Designing a minibinder for an acyl-CoA transferase

The surface this binder covers, on an acyl-CoA transferase from Pseudosulfitobacter, is a stretch of beta sheet with a helix alongside. The sheet mixes greasy side chains with small residues that leave backbone accessible, and has a charged patch to one side.

The target, possibly one domain of the enzyme: MQVDLVIARLKANVPALQDRVRGAGDFAALLRSGSEPQAPTFAHVLYAGIVGVGRPALATGAYRQETATGINIMLTIRTSGADGQKALDDVEELEKAILAALCGWAPSEETGVFQFVRSGMVQFQKGVMRWQIDLTITDQLRISQ

The starting 83-residue minibinder: SETAYKSAQAEASKAFKYLDKMLFKSFENLDEIVEKIKKEAKKLAKKLAKDLDDDDLEEIEKEIDRTVYFKRNAILQVYKEAQ

Computed backbone of the complex, before any changes:
Amino acid sequence: MQVDLVIARLKANVPALQDRVRGAGDFAALLRSGSEPQAPTFAHVLYAGIVGVGRPALATGAYRQETATGINIMLTIRTSGADGQKALDDVEELEKAILAALCGWAPSEETGVFQFVRSGMVQFQKGVMRWQIDLTITDQLRISQ
Amino acid sequence: SETAYKSAQAEASKAFKYLDKMLFKSFENLDEIVEKIKKEAKKLAKKLAKDLDDDDLEEIEKEIDRTVYFKRNAILQVYKEAQ
């Protein structure tokens, strides 16, 4: 659910990515086959789980707890040259656009907003750079009895 | 202080780079690796702990635990989808 909303948001608001935004299944298939995306820029959105934040508030007939959901965006950037500087420049511009699209955005009335956690290069080999962006979104877990 | 807090966060995140690479590697011993990286991140943060009160240090350690958990889960999701 959250992953699908992020994918749609990136497709709509980050022109450099267009329709080249997929999920964990597509990413896993590429790793299994040893394939790389043919396009020069691709993004994969991964669900990184959910945690409770702080102590729950317990009241008669109610349970409330702040939560944080982790979202990971893996960028794959293909460069034709041996020099990684162009790929770094491209990823910096792309990351800026991704963060502009997501940070502060609430995908629904009931959620908090996305927050930037960290980013950086994960791998660069054979003309392919992989860059990771970590985000969280806070929310409230509310359970009535 | 805010400057010391941000410096401790940055220092701790140096330990996370290996987890970032695990999306492209074998998942063998993932839980052992996660615990080692969690301890290393806390150790790096404590290098700057002299400038932090106990509440700030506790909060940074909770952030480290959460970050490592999120990275572990992303790795596991990819592993499950690859099967």

All structures and outcomes here are model predictions, and none has been tested in the lab.

The binder's first helix lays Phe24 against the target's Phe27, Leu31, Met74, Val122 and Arg130. Its third helix runs along the sheet, with Phe70 over the target's Ala48, Gly49 and Gly70, and Asn73 and Gln77 hydrogen-bonded to strand backbone. The binder's Asp20 and Lys71 pair with the target's Arg118 and Asp134, respectively. Each candidate makes edits to the incumbent, the best binder so far.

1. Following F16I, E81V, A82S and Q83K, the complex is predicted to bind less well than the start, which remains the incumbent. The binder's Phe16 originally rests on the target's Arg118. At the C-terminal end, Glu81 and Ala82 make backbone hydrogen bonds with the target's Arg32, which Gln83 brushes. The candidate cannot be placed reliably, and either region could be responsible.

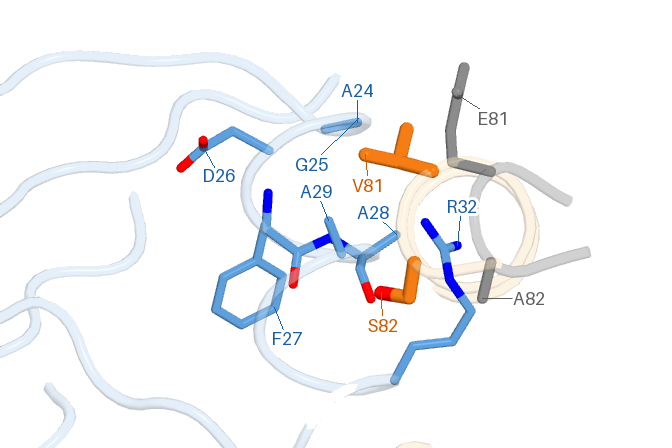
E81V and A82S overlaid on the earlier pose near the target's Ala24, Gly25 and Arg32, with old side chains gray, new ones orange and target residues blue. The close-ups each come from a single predicted structure, whose polar contacts are dashed; the text counts only contacts that most of the models share.

2. After S13T and L23I, the binder shows a large predicted gain in affinity, and becomes the incumbent. Both edits sit in the first helix. Ser13 only grazes the target's Arg118, and Thr13 has no lasting contact. Position 23 switches partners from the target's Leu46 to its Phe27. Isoleucine may fit this greasy spot better, though the edits are not tested apart.

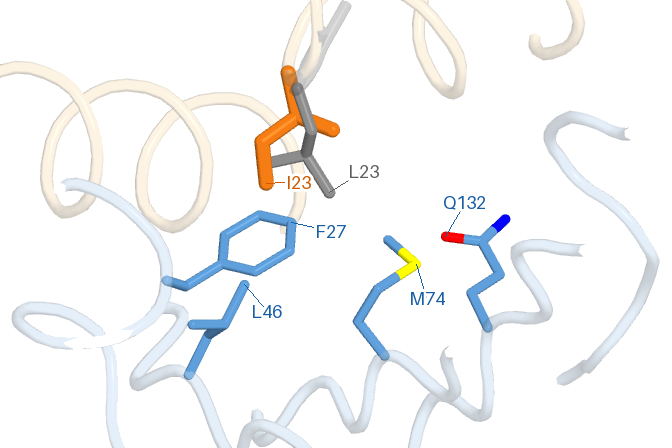
L23I with the target's Phe27, Leu46 and Met74.

3. The modelled effect of A74V on binding is an improvement, and the edit is kept. Alanine, in the third helix, hardly reaches the target's Tyr47 and Ala48, whereas valine sits against Leu46 and Ala48, probably filling spare room. The gain comes even though the binder's Asp20 loses its salt bridge to the target's Arg118, and Asp20 and Lys71 lose contacts with the target's Gln132.

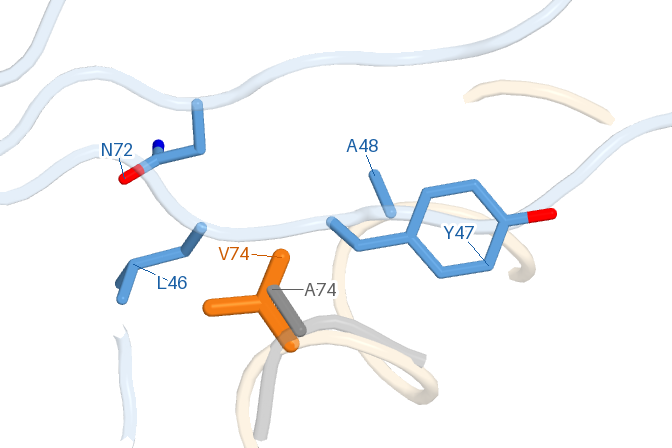
A74V with the target's Leu46, Tyr47 and Ala48.

4. Following T3E, M22L, D56E and Y69V, the complex shows better predicted binding, and all four carry forward. Only position 69 touches the target, where the smaller valine meets Val51 just as tyrosine does. The binder's Asp20 regains the target's Arg118 and Gln132, and its Lys21 now meets the target's Val122. No single edit can claim the credit.

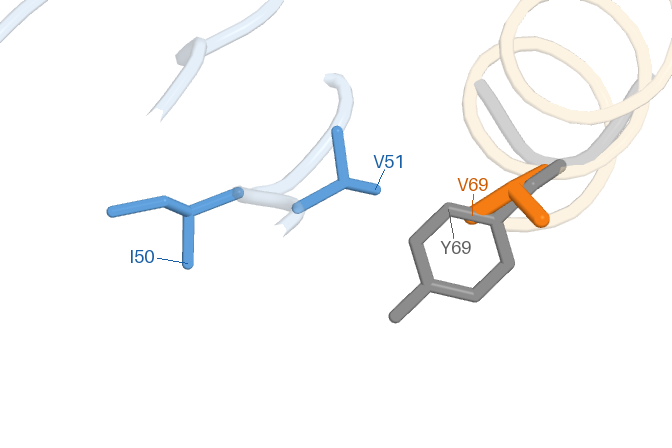
Y69V beside the target's Ile50 and Val51.

5. After R66V, F70L, N73Q and V78L, the binder is expected to lose much of the incumbent's affinity. In the incumbent, Arg66 leans on the target's Val51, Phe70 covers the sheet, Asn73 bonds to the target's Ala48 backbone, and Val78 nestles among its Phe27, Ala28 and Leu46. No dependable pose emerges. Even conservative swaps change shape and reach, which may matter along such a close fit.

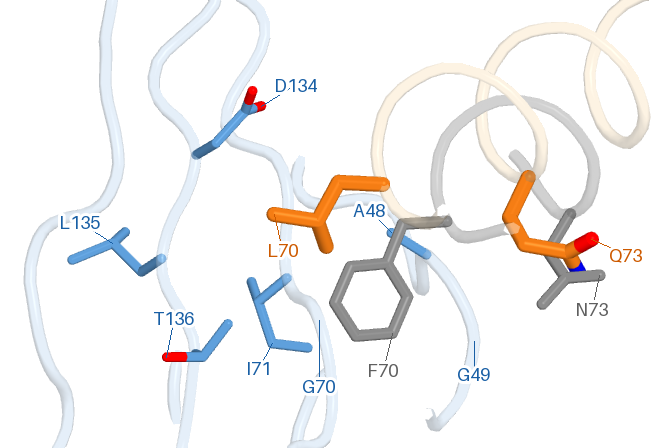
F70L and N73Q with the target's Ala48, Gly49, Gly70 and Thr136.

6. The computed effect of V69F, F70H, K71M and A82F on binding is a steep reduction, with the binder's position left uncertain. Histidine puts a smaller, more polar ring on the sheet, and methionine cannot keep Lys71's salt bridge to the target's Asp134 or its hydrogen bond to Gln132. The new phenylalanines add bulk near the target's Val51 and Arg32. Any of these could hurt.

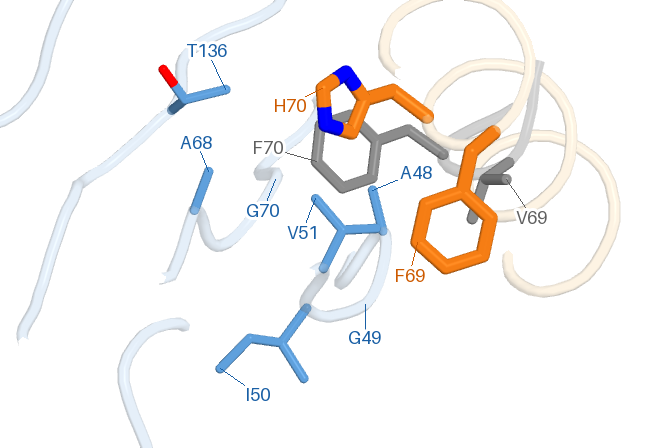
F70H and V69F overlaid on the earlier pose near the target's Gly49, Val51 and Gly70.

7. Following K62E, predicted binding is essentially unchanged, and the incumbent stays. Neither lysine nor glutamate at this third-helix position keeps contact with the target, which likely explains why reversing the charge matters so little.

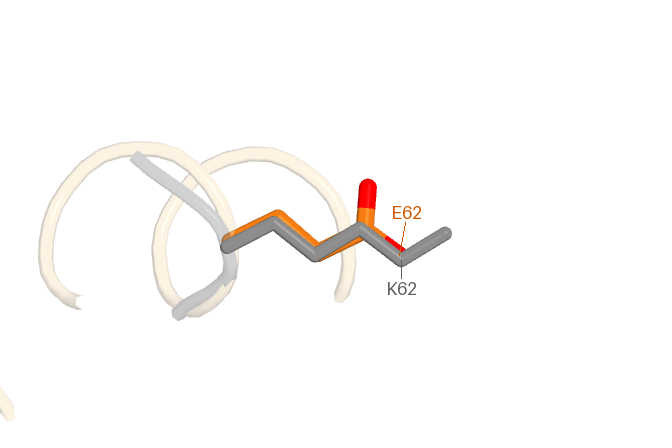
K62E, with no target residue close enough to draw.

8. After F27P, the binder shows a loss in predicted affinity, and the edit is dropped. The binder's own Phe27 lies in a loop and holds no contact with the target, nor does the proline. Elsewhere, Val78 loses the target's Leu46, and Asp20 replaces Lys21 against the target's Val122. Proline restricts the backbone and removes a large ring, so it may disturb how the helices sit together.

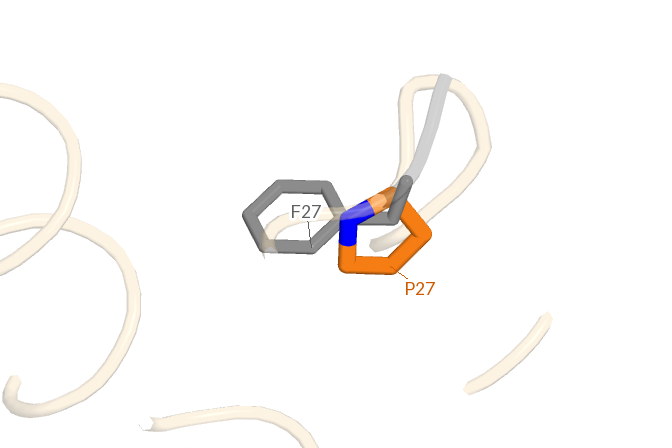
F27P in the binder's loop, with no target residue in range.

9. The predicted effect of F24A, F70H, V74A and E81V on binding is a large reduction, and the model finds no convincing placement. The binder gives up Phe24's broad hydrophobic contact, Phe70's nonpolar ring and Val74's fit against the target's Leu46 and Ala48. Glu81 only skims the target's helix here. Lost packing is the likely cause, consistent with valine's earlier advantage at 74.

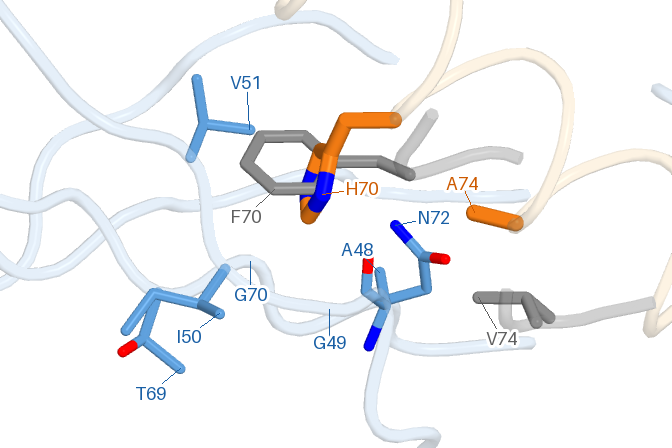
F70H and V74A with the target's Ala48, Gly49, Val51 and Gly70.

10. Following K21E, F70I, Q77R and E81I, modelled binding is severely impaired, with no trustworthy pose. The edits alter Lys21's contact with the target's Val122, Gln77's hydrogen bond to the target's Tyr47 backbone, and Glu81's light touch on the target's helix. Isoleucine at 70 stays hydrophobic but lacks a flat face to lay over the target's glycines, one plausible cause among several.

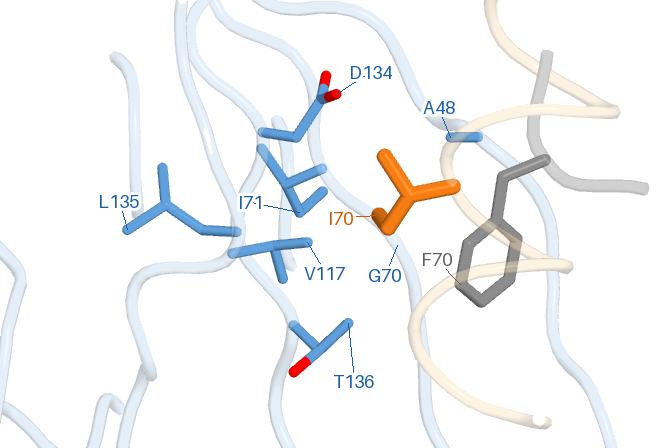
F70I with the target's Ala48, Gly70 and Thr136.

11. After N73V, the binder shows a sharp drop in predicted affinity. Asn73 both touches the target's Ala48 and hydrogen-bonds to its backbone. Valine is similar in size but its side chain cannot make that bond, and the model no longer settles on a pose. This lone edit shows that the position matters, probably because a short amide is well placed to reach the strand.

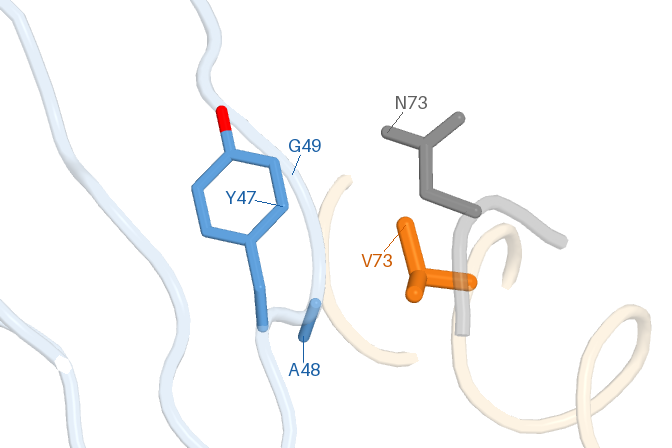
N73V with the target's Tyr47, Ala48 and Gly49.

12. The expected effect of K21I, I23F, V69M and V78M on binding is a heavy reduction, leaving the docking unresolved. In the incumbent, Ile23 and Val78 both meet the target's Phe27, while Lys21 and Val69 meet its Val122 and Val51, respectively. Phenylalanine and methionine are also greasy but need more room, so crowding around the target's Phe27 is a reasonable guess.

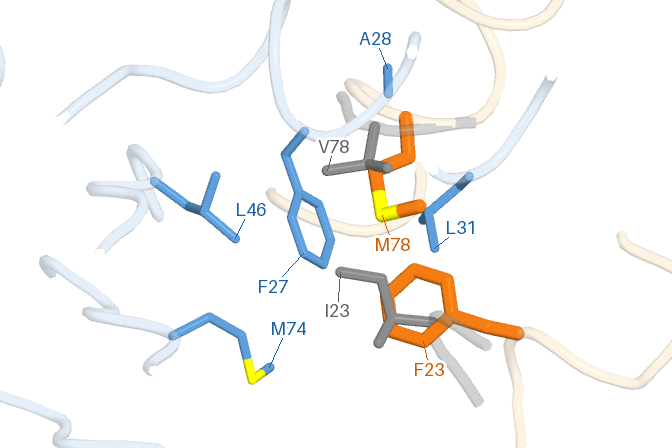
V78M and I23F overlaid on the earlier pose near the target's Phe27, Ala28 and Leu46.

13. Following S26Q and E28D, the complex is predicted to bind about as well as before, and neither edit is kept. Both loop positions stay polar and clear of the target. The binder's Asp20 picks up a contact with the target's Val122, to no evident benefit.

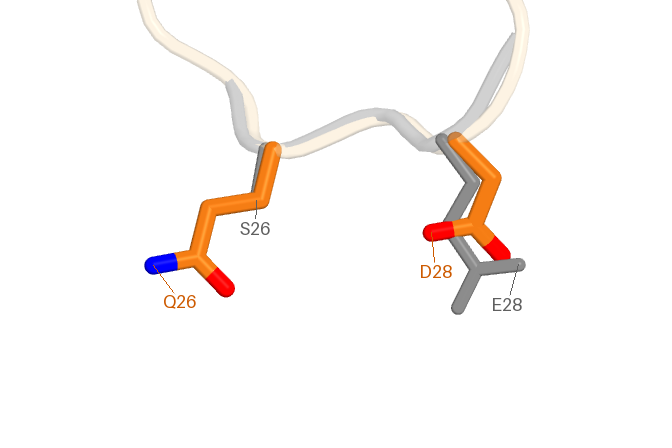
S26Q and E28D, with no target residue near enough to show.

14. After K17P, D51E, K62E and K80R, the binder gains predicted affinity and becomes the incumbent. None of these helical positions holds a contact with the target, before or after, and K62E alone makes little difference. The binder's Phe70 adds the target's Ala68, while Asp20 loses its salt bridge to Arg118 and its packing on Gln132, and Lys71 loses its bond to Gln132. These shifts do not clearly explain the gain.

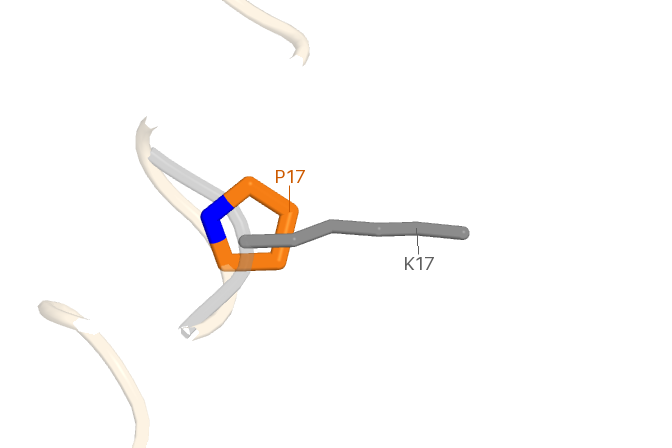
K17P, with no target residue within drawing distance.

15. The modelled effect of D20E and F24N on binding is a major reduction, and no reliable complex emerges. Glutamate lengthens the side chain that hydrogen-bonds to the target's Gln132. Asparagine puts a small polar group where Phe24 spans the target's Phe27, Leu31, Met74 and Val122. That looks the costlier change, though the pair cannot be separated.

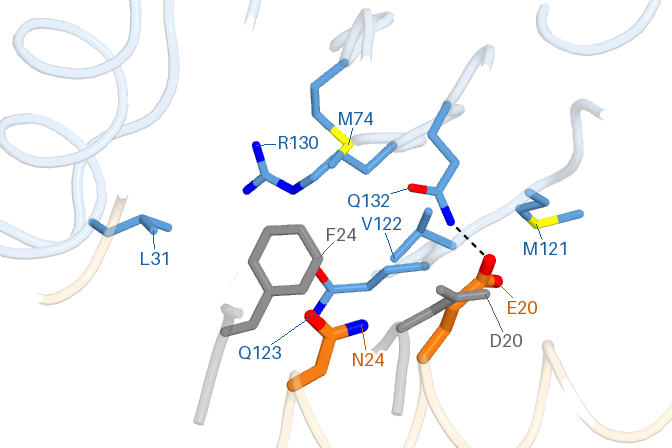
F24N and D20E with the target's Leu31, Met74, Val122, Arg130 and Gln132.

16. Following E63N, N73K, V78G and E81Q, the complex shows greatly weakened predicted binding and an uncertain pose. The binder's Glu63 is only just within reach of the target's Arg118, and Glu81 lies against the target's helix. The likelier causes are a long, charged lysine replacing Asn73's amide, and glycine, which removes Val78's packing and tends to loosen helices.

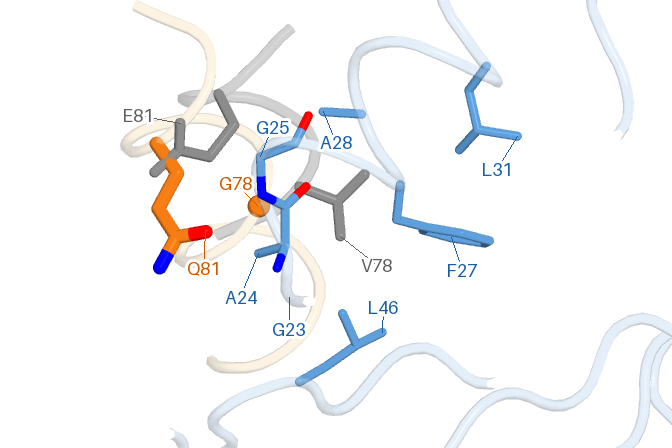
V78G and E81Q overlaid on the earlier pose near the target's Ala24, Phe27, Ala28 and Leu46.

17. After T13D, I23Y, V74F and Q77V, the binder falls far below the incumbent in predicted affinity and cannot be positioned with confidence. Thr13 is marginal to the target's Arg118. The rings at 23 and 74 may overfill spaces that suit isoleucine and valine, and valine at 77 cannot keep the side-chain bond to the target's Tyr47 backbone.

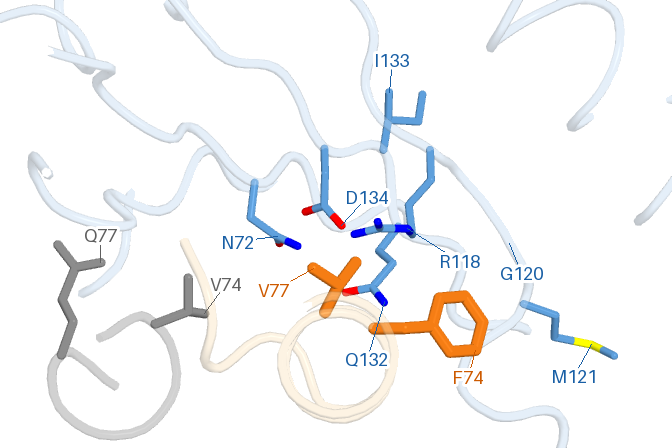
V74F and Q77V with the target's Asn72, Arg118, Gln132 and Asp134.

18. The computed effect of I23L, F24T, N73I and Q77M on binding is a large reduction, with no credible placement. Position 23 gives up the isoleucine that meets the target's Phe27, Phe24 loses its ring, and both amides bonded to the target's strand become hydrophobic. The N73V result suggests that the edit at 73 could be enough alone.

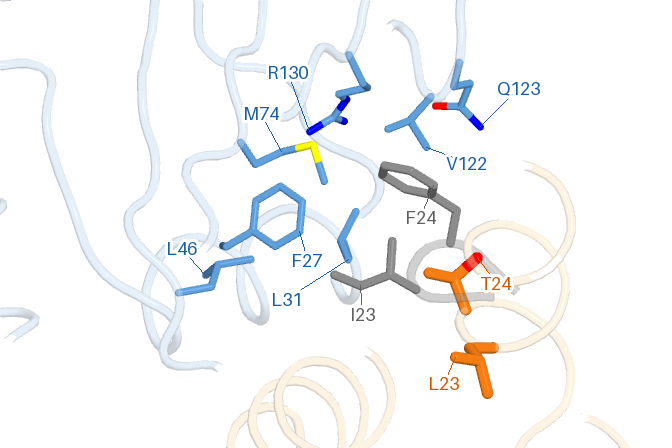
F24T and I23L with the target's Phe27, Leu31, Leu46 and Met74.

The best design is candidate 14, which also carries the edits of candidates 2, 3 and 4. It is predicted to bind far better than the start, with a confidently modelled interface.

Its sequence: SEEAYKSAQAEATKAFPYLDKLIFKSFENLDEIVEKIKKEAKKLAKKLAKELDDDELEEIEEEIDRTVVFKRNVILQVYREAQ

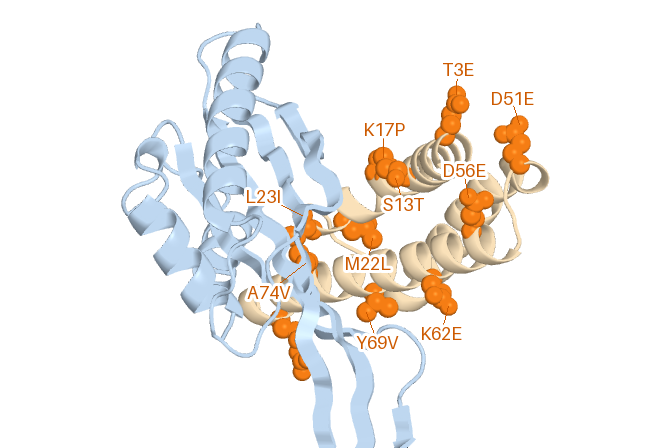
The final complex, with the target pale blue, the binder pale orange and side chains that differ from the start as orange spheres.

For this target, the predictions favor well-fitted hydrophobic packing alongside hydrogen bonds to strand backbone. The clearest evidence, from single edits, supports the binder's Asn73 against the target's Ala48 backbone and Val74 against its Leu46 and Ala48.

Combined edits point, less firmly, to Phe24 on the patch around the target's Leu31 and Met74, Phe70 over its glycine-rich sheet, compact Ile23 and Val78 beside its Phe27, and Gln77 bonded to its Tyr47 backbone. Valine suffices at the binder's position 69. Salt bridges at the charged patch seem less important, since predicted binding can improve as Asp20's is lost.

The predictions argue against shrinking the phenylalanines at 24 and 70, making the amides at 73 and 77 hydrophobic, or adding bulk at 23, 74 and 78. Polar swaps at the binder's positions 26, 28 and 62 appear tolerated, but proline at its position 27 is best avoided, even though it makes no steady contact with the target.